# A nanobody against the helical face of a bacterial carrier domain

An arginine stands out on this face of the target, a bacterial carrier domain-containing protein: it is a long, charged side chain on a helix that also exposes a leucine and two valines. A nanobody directed at this face was mutated by a script, each mutant being made from the best design so far. None of these binders was made or assayed, so all structures and binding effects are predictions.

Target sequence: MLQNQDHILQRLTAVFRDVLDLDDLELKLTTTANDVEGWDSLAHVRLMVATEQEFKVRLTTVEVSSLKNVGELVSAIAEKTTAKAS

Starting nanobody: DVQLVESGGGLVQPGGSLRLSCAASGFTSNNVILGWFRQAPGKEREFIGGISLYYGLTYYAVSVKGRFTISRDNSKNTLYLQMNSLRPEDTAVYYCAAMSLYSSRRGNRFDYWGQGTLVTVSS

This is the structural model for those sequences.
């Protein structure tokens, strides 16, 4: 469980670093948008689309608008990619 | 060819309302953010709000939240900016802009811009 989430979190961290232009960013499951410089509502949409592209998943509008933290995003990715995590 | 054409600018009194339109065409997918920017004389261009075509979610700068509403007419490929309770500090050239979410994950870059429409808020 945690190892699968750690793999997803590592890949997600690379996506966030790229989109937000924050090369030293570290994500934790408890990280929220308020914890990360530049993660405003515009960046949020960019991050979600980039996440869909990285993991080859589709996020619904409700999922995108209701996420509370990185952990919820990792969980959504895990649910959608369990057989396709590569 | 991506094209963005603004209209609807003009002179309005403080407390008044104005509706801007942006005719947007030439996009090959809905992985696009359409946004409104404004630039007052001598100031830097300011992002005021936008809409993700993919998710249909809207967002606003704090300075205009509650006063401005962004909406879209899918049948006409038109983005609207409804501006209420206008103040003299809202005086600016308003631009429609677009970002393709496929072209780069690095940085925030709006690559497509309209010519702008002037909004003047004055007594």
């Amino acid at each position: 469980m945690l190892q699968n989430q750690d793999h997803i979190l590592q890949r997600l961290t690379a996506v966030f670093r790229d989109v937000l232009d924050l090369d030293d960013l570290e994500l934790k499951l408890t990280t929220t948008a308020n914890d990360v410089e530049g993660w405003d509502s515009l960046a949020h949409v960019r991050l979600m689309v980039a996440t869909e592209q990285e993991f080859k998943v589709r996020l619904t509008t409700v999922e995108v608008s209701s996420l509370k933290n990185v952990g919820e995003l990792v969980s959504a990715i895990a649910e959608k990619t369990t057989a396709k995590a590569s | 060819d991506v094209q963005l054409v603004e209209s609807g600018g003009g002179l309005v009194q403080p407390g008044g309302s104005l509706r801007l339109s942006c005719a947007a065409s030439g996009f090959t997918s809905n992985n696009v953010i359409l946004g409104w920017f404004r630039q007052a004389p001598g100031k830097e261009r300011e992002f005021i709000g936008g809409i993700s075509l993919y998710y249909g979610l809207t967002y606003y700068a704090v300075s205009v939240k509650g006063r401005f509403t962004i909406s879209r007419d899918n049948s006409k490929n038109t983005l609207y900016l409804q501006m209420n309770s206008l103040r003299p500090e809202d005086t600016a050239v308003y631009y429609c802009a677009a970002m393709s979410l496929y072209s780069s994950r690095r940085g925030n870059r709006f690559d497509y811009w309209g010519q702008g429409t002037l909004v003047t808020v004055s007594s």

Numbering is sequential along each chain and follows no antibody scheme. In the starting model, the binder's CDR3 surrounded that arginine, Arg46, while Ile33 of CDR1 rested on target Leu42 and Val45. CDR2 reached across to target Glu52, Thr61 and Val64.

## The rim of the interface

Leu57Met + Arg109Tyr was predicted to be harmless, but brought no gain and was dropped. In CDR2, methionine lay against target Thr61, Val64 and Ser65 just as leucine had, a reasonable exchange between hydrophobic side chains of similar size. Binder position 109 had no lasting contact in either form.

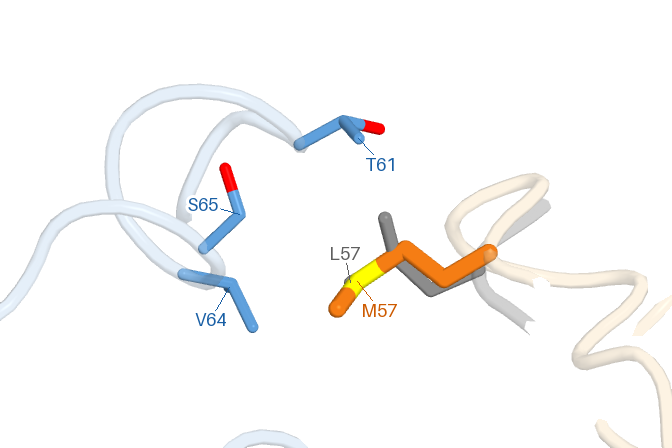
Leu57Met beside target Thr61, Val64 and Ser65, with the old side chain gray, the new one orange and target residues blue. The close-ups each come from a single predicted structure, whose polar contacts are dashed; the text follows the consensus of the predictions, so the two can differ.

Asn31Ile + Arg109Tyr came out as helpful in the prediction and became the best design so far. Neither position touched the target steadily, before or after, so the effect was probably indirect. Binder Val32 now met target Val49, and Leu101 gained contact with target Ala50 and a backbone hydrogen bond to Arg46, although some polar contacts elsewhere were lost. Neither mutation was tried alone, and both were carried forward.

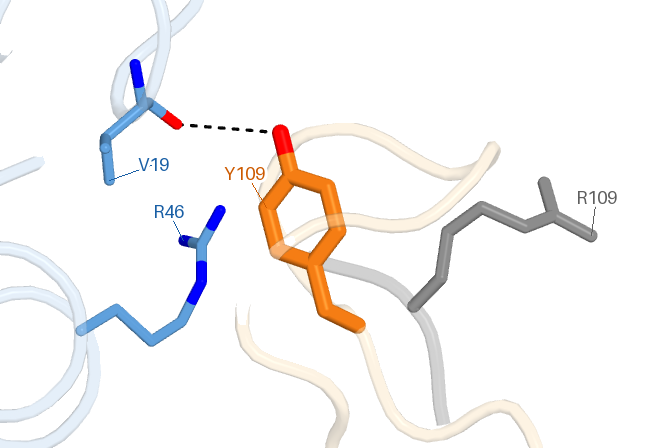
Arg109Tyr with target Val19 and Arg46.

## The loops around target Arg46 and Val49

Val32Thr + Leu101Asn was predicted to be very harmful. Binder Val32 had touched target Val49, and Leu101 had covered target Arg46, Val49 and Ala50. The pose shifted, leaving threonine without a steady partner and asparagine just grazing target Gln53. Polar groups presumably made a poor cover for this largely nonpolar patch.

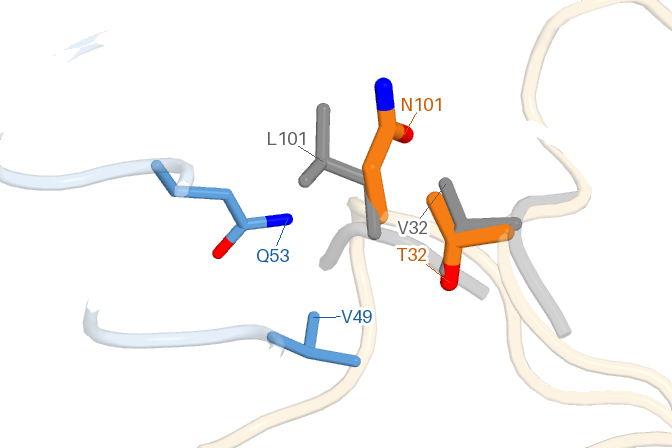
Leu101Asn and Val32Thr near target Val49 and Gln53, with the old binder superposed on the new pose.

With Leu57Met + Arg106Ser, predicted binding was essentially unchanged, and neither mutation was kept. Methionine retained the contacts with target Thr61 and Ser65 and added Val64. Serine gave up the salt bridge from binder Arg106 to target Asp21, suggesting that this peripheral charge pair was worth little.

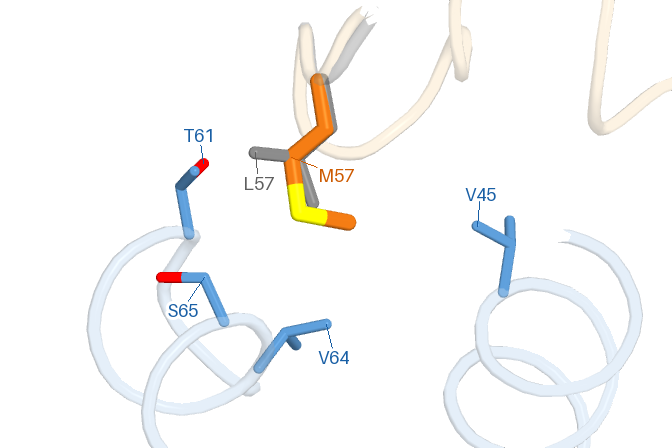
Leu57Met among target Val45, Thr61, Val64 and Ser65.

Ser100Tyr + Leu101Ala was harmful to modelled binding. Alanine kept the backbone hydrogen bond to target Arg46, and Tyr100 added another where serine had only brushed it. However, leucine's packing against target Arg46, Val49 and Ala50 was gone. Backbone bonds apparently could not replace a side chain long enough to cover the helix.

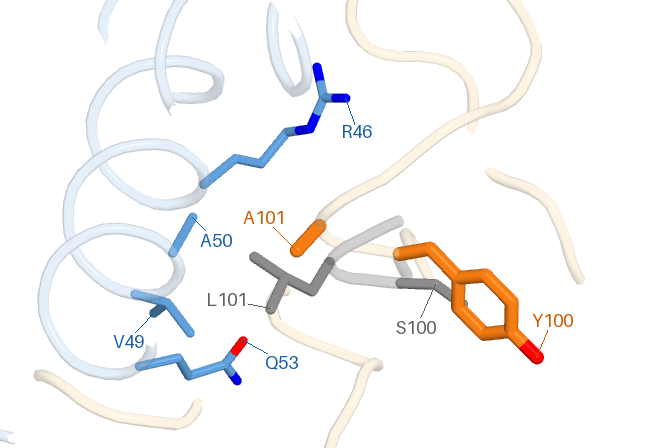
Leu101Ala and Ser100Tyr with target Arg46, Val49, Ala50 and Gln53.

For Met99Trp + Tyr109Gln, the predicted harm was large. Tryptophan lay on target Arg46 as methionine had, and position 109 still made no steady contact, but binder Leu101 stopped packing against target Arg46 and Val49. The rigid indole may have crowded a space that flexible methionine could share, though a contribution from Gln109 cannot be excluded.

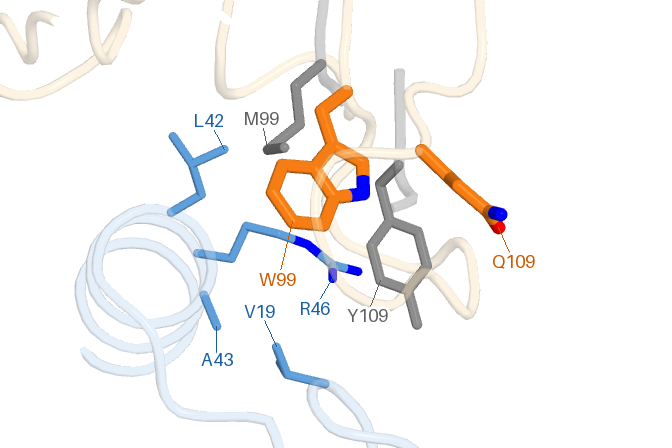
Met99Trp and Tyr109Gln with target Val19, Leu42, Ala43 and Arg46.

## CDR2 and the surface from target Val45 to Glu52

Tyr55Ile + Met99Leu was predicted to be severely harmful. Binder Tyr55 had nestled among target Val45, Met48, Val49 and Val64, with a hydrogen bond to Glu52 and a backbone hydrogen bond to Thr61, while binder Met99 had leaned on target Arg46. The mutant could not be placed reliably, so its contacts are unknown. Losing both ring and hydroxyl is a plausible cause, but the two mutations cannot be separated.

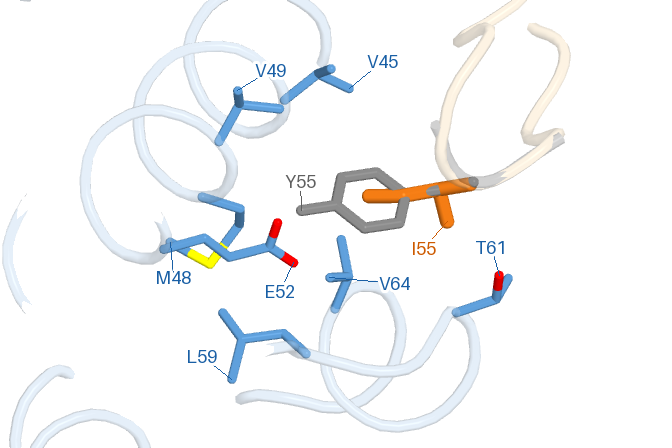
Tyr55Ile superposed on the earlier pose, among target Val45, Met48, Val49, Glu52, Thr61 and Val64.

Ser52Asp + Ser100Thr was predicted to be helpful, and this mutant became the best design so far. Aspartate sat against target Val45 as serine had, and threonine, like the serine it replaced, only skimmed target Arg46. Binder Val32 moved from target Val49 to Val45. These contacts do not explain the gain, and no salt bridge appeared for the new carboxylate.

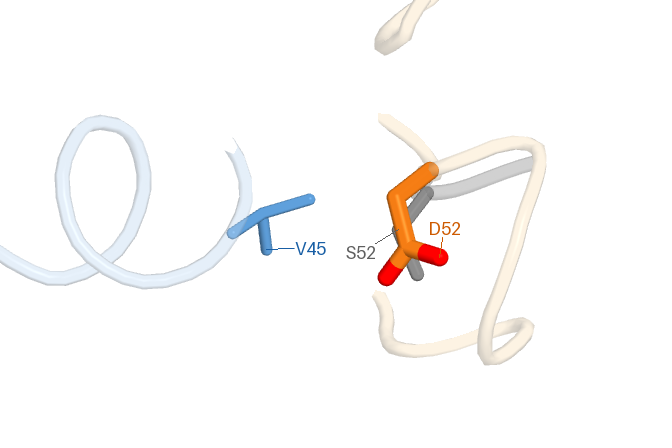
Ser52Asp beside target Val45.

The prediction for Tyr54Arg + Gly107Arg was a harmful one. Arg54 kept tyrosine's contact with target Val49 and formed a salt bridge with Glu52, but it also came close to the positive charge of target Arg58. Position 107 remained without a steady partner, while binder Leu101 lost its hold on target Arg46. Repulsion or a disturbed CDR3 may have outweighed the new ion pair.

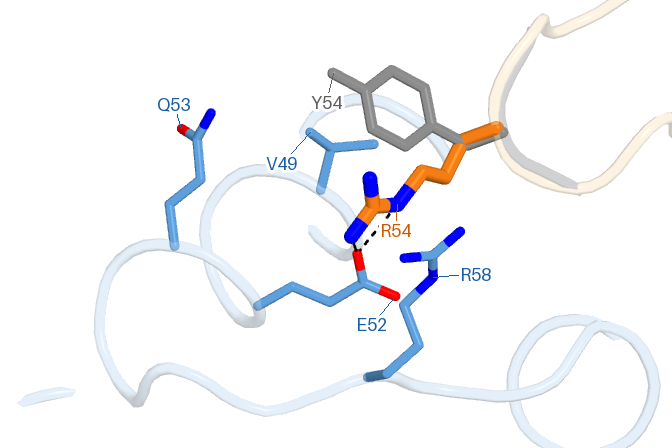
Tyr54Arg with target Val49, Glu52, Gln53 and Arg58.

Ile33Met + Tyr55Gln did great harm to predicted binding. Methionine kept isoleucine's contact with target Val45 but lost Leu42. Glutamine left the tyrosine's pocket for target Arg58 and the backbone of Leu59, and the nanobody shifted, bringing its framework residues Phe37 and Phe47 into new contacts. A flexible amide can form hydrogen bonds, but probably could not fill a hydrophobic hollow as the ring had.

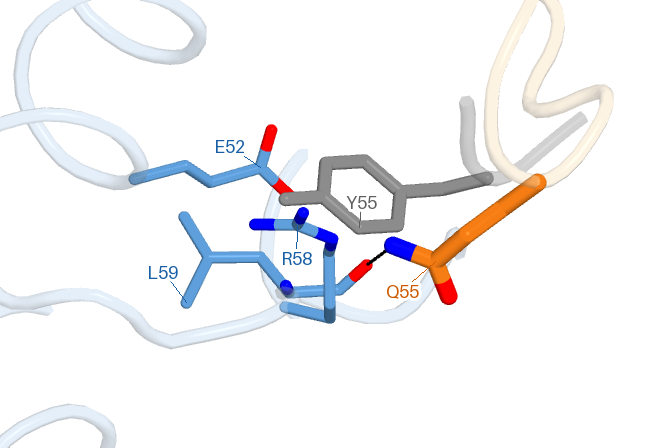
Tyr55Gln near target Glu52, Arg58 and Leu59, with the old binder superposed on the new pose.

## The outer bend of CDR3 and the pocket by target Met48

Arg105Asn + Gly107Ser was computed to be neutral and was not carried forward. Neither position held on to the target, before or after. Binder Tyr102 picked up target Asp18, and Arg106 paired with target Asp21, again suggesting that contacts on this acidic edge counted for little.

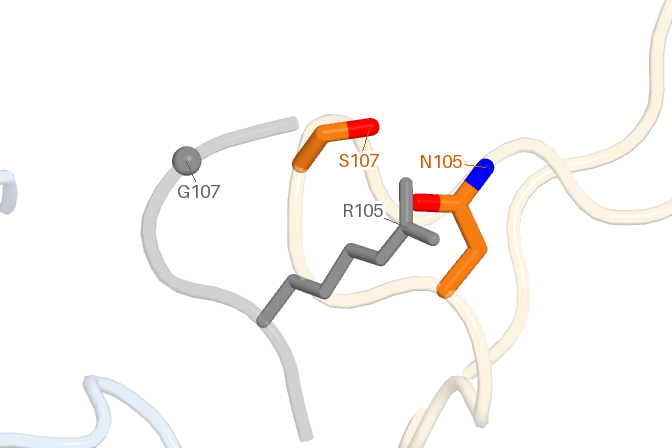
Arg105Asn and Gly107Ser, with the old binder superposed on the new pose and no target residue near enough to draw.

Tyr55Leu + Ser104Tyr was predicted to be very harmful. No dependable pose emerged from which to read new contacts. Since binder Ser104 had made no steady contact, suspicion falls mainly on position 55, where leucine offered hydrophobic bulk but neither a flat ring nor a donor for target Glu52.

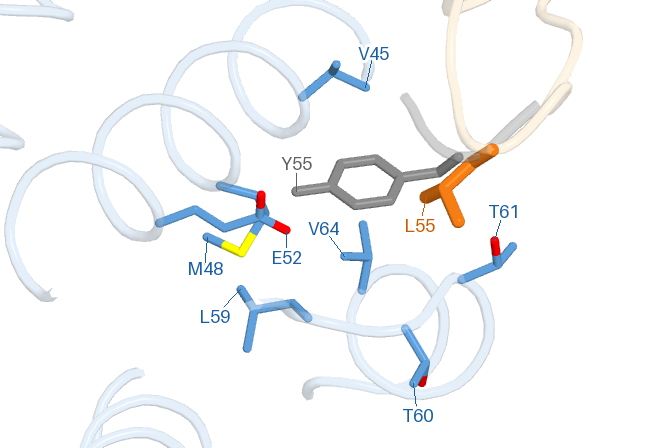
Tyr55Leu superposed on the earlier pose, among target Val45, Met48, Glu52, Thr61 and Val64.

Tyr55His + Arg106Val was also strongly harmful in the model. Histidine preserved the hydrogen bonds to target Glu52 and Thr61 and still touched Val64, but no longer packed against Val45, Met48 or Val49. Binder position 106 had no steady contact in either design. The likely lesson is that the hydrogen bonds were insufficient without the larger, less polar ring.

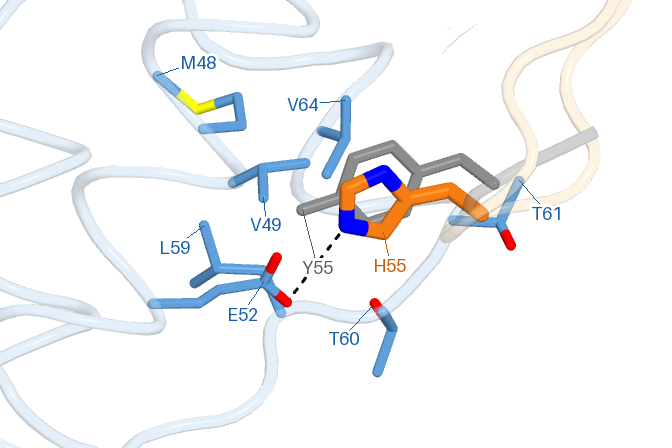
Tyr55His with target Met48, Val49, Glu52, Thr61 and Val64.

## The flanks of the target's central helix

Leu57His + Asn108Trp was predicted to do substantial harm. Leucine had rested on target Thr61 and Ser65, whereas histidine made only glancing contacts. Tryptophan reached target Leu42, which asparagine had not, but binder Phe47 lost that same residue, and Val32 and Ile33 lost target Val45. The new bulk may have displaced more useful packing than it supplied.

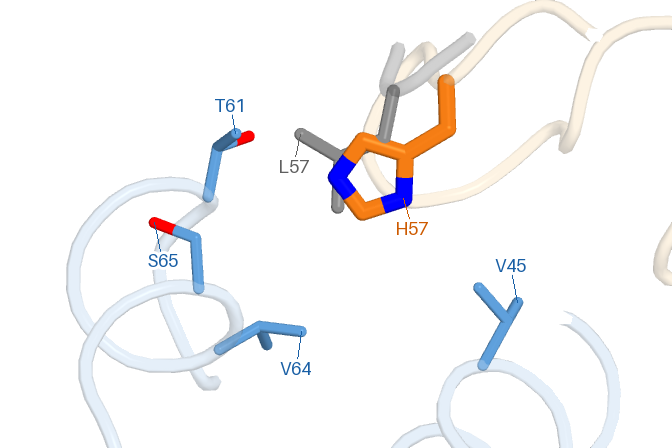
Leu57His with target Val45, Thr61, Val64 and Ser65.

For Leu101Thr + Asn108Val, the computed effect was very harmful. Threonine kept none of leucine's contacts with target Arg46, Val49 and Ala50, and valine, replacing an unengaged asparagine, only brushed Arg46. Binder Tyr55 also lost target Val49. As with asparagine and alanine, a smaller or more polar residue at 101 seemed unable to cover the helix.

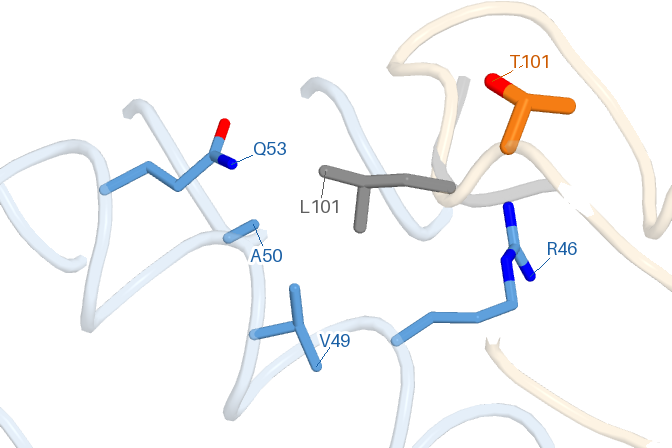
Leu101Thr with target Arg46, Val49, Ala50 and Gln53.

Asp52Ser + Asn108Val was predicted to be highly harmful. Where aspartate had pressed on target Val45, the restored serine only grazed Val45 and Val49, and position 108 remained unengaged. Binder Val32 lost target Val45, and Met99 lost target Leu42. Asp52 may have helped to seat the loops, but Asn108Val was also present in the preceding mutant and could be responsible.

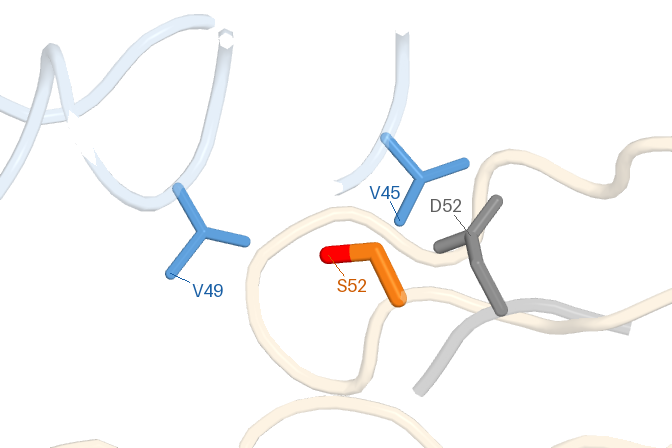
Asp52Ser beside target Val45 and Val49.

## The whole interface

The best design overall was Asn31Ile + Ser52Asp + Ser100Thr + Arg109Tyr. Its predicted binding was far better than that of the starting nanobody, with moderate confidence in the modelled interface.

Final nanobody: DVQLVESGGGLVQPGGSLRLSCAASGFTSNIVILGWFRQAPGKEREFIGGIDLYYGLTYYAVSVKGRFTISRDNSKNTLYLQMNSLRPEDTAVYYCAAMTLYSSRRGNYFDYWGQGTLVTVSS

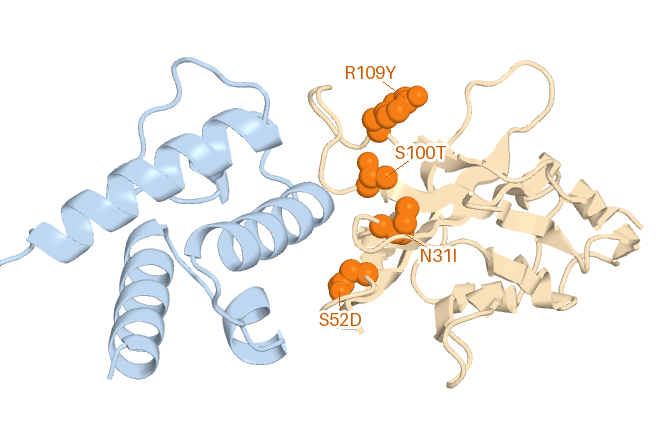
The final complex, with the target pale blue, the binder pale orange and side chains that differ from the start as orange spheres.

The predictions favored a binder that covered the target's hydrophobic helix from Leu42 to Ala50. Since mutations came in pairs, each positional preference is an inference. The best supported were tyrosine at binder position 55, combining ring packing with a hydrogen bond to target Glu52, and leucine at 101, spanning target Arg46, Val49 and Ala50. Around them, the models favored hydrophobic Val32 and Ile33, flexible Met99, and leucine or methionine at 57. The retained mutations seemed to act indirectly and are best kept in their pairs, along with the original Asn108.

The predictions argued against smaller or more polar side chains at binder positions 55 and 101, aliphatic ones at 55, tryptophan at 99 or 108, and a positive charge near target Arg58. New salt bridges at the target's acidic edge did not make up for lost packing on the helix.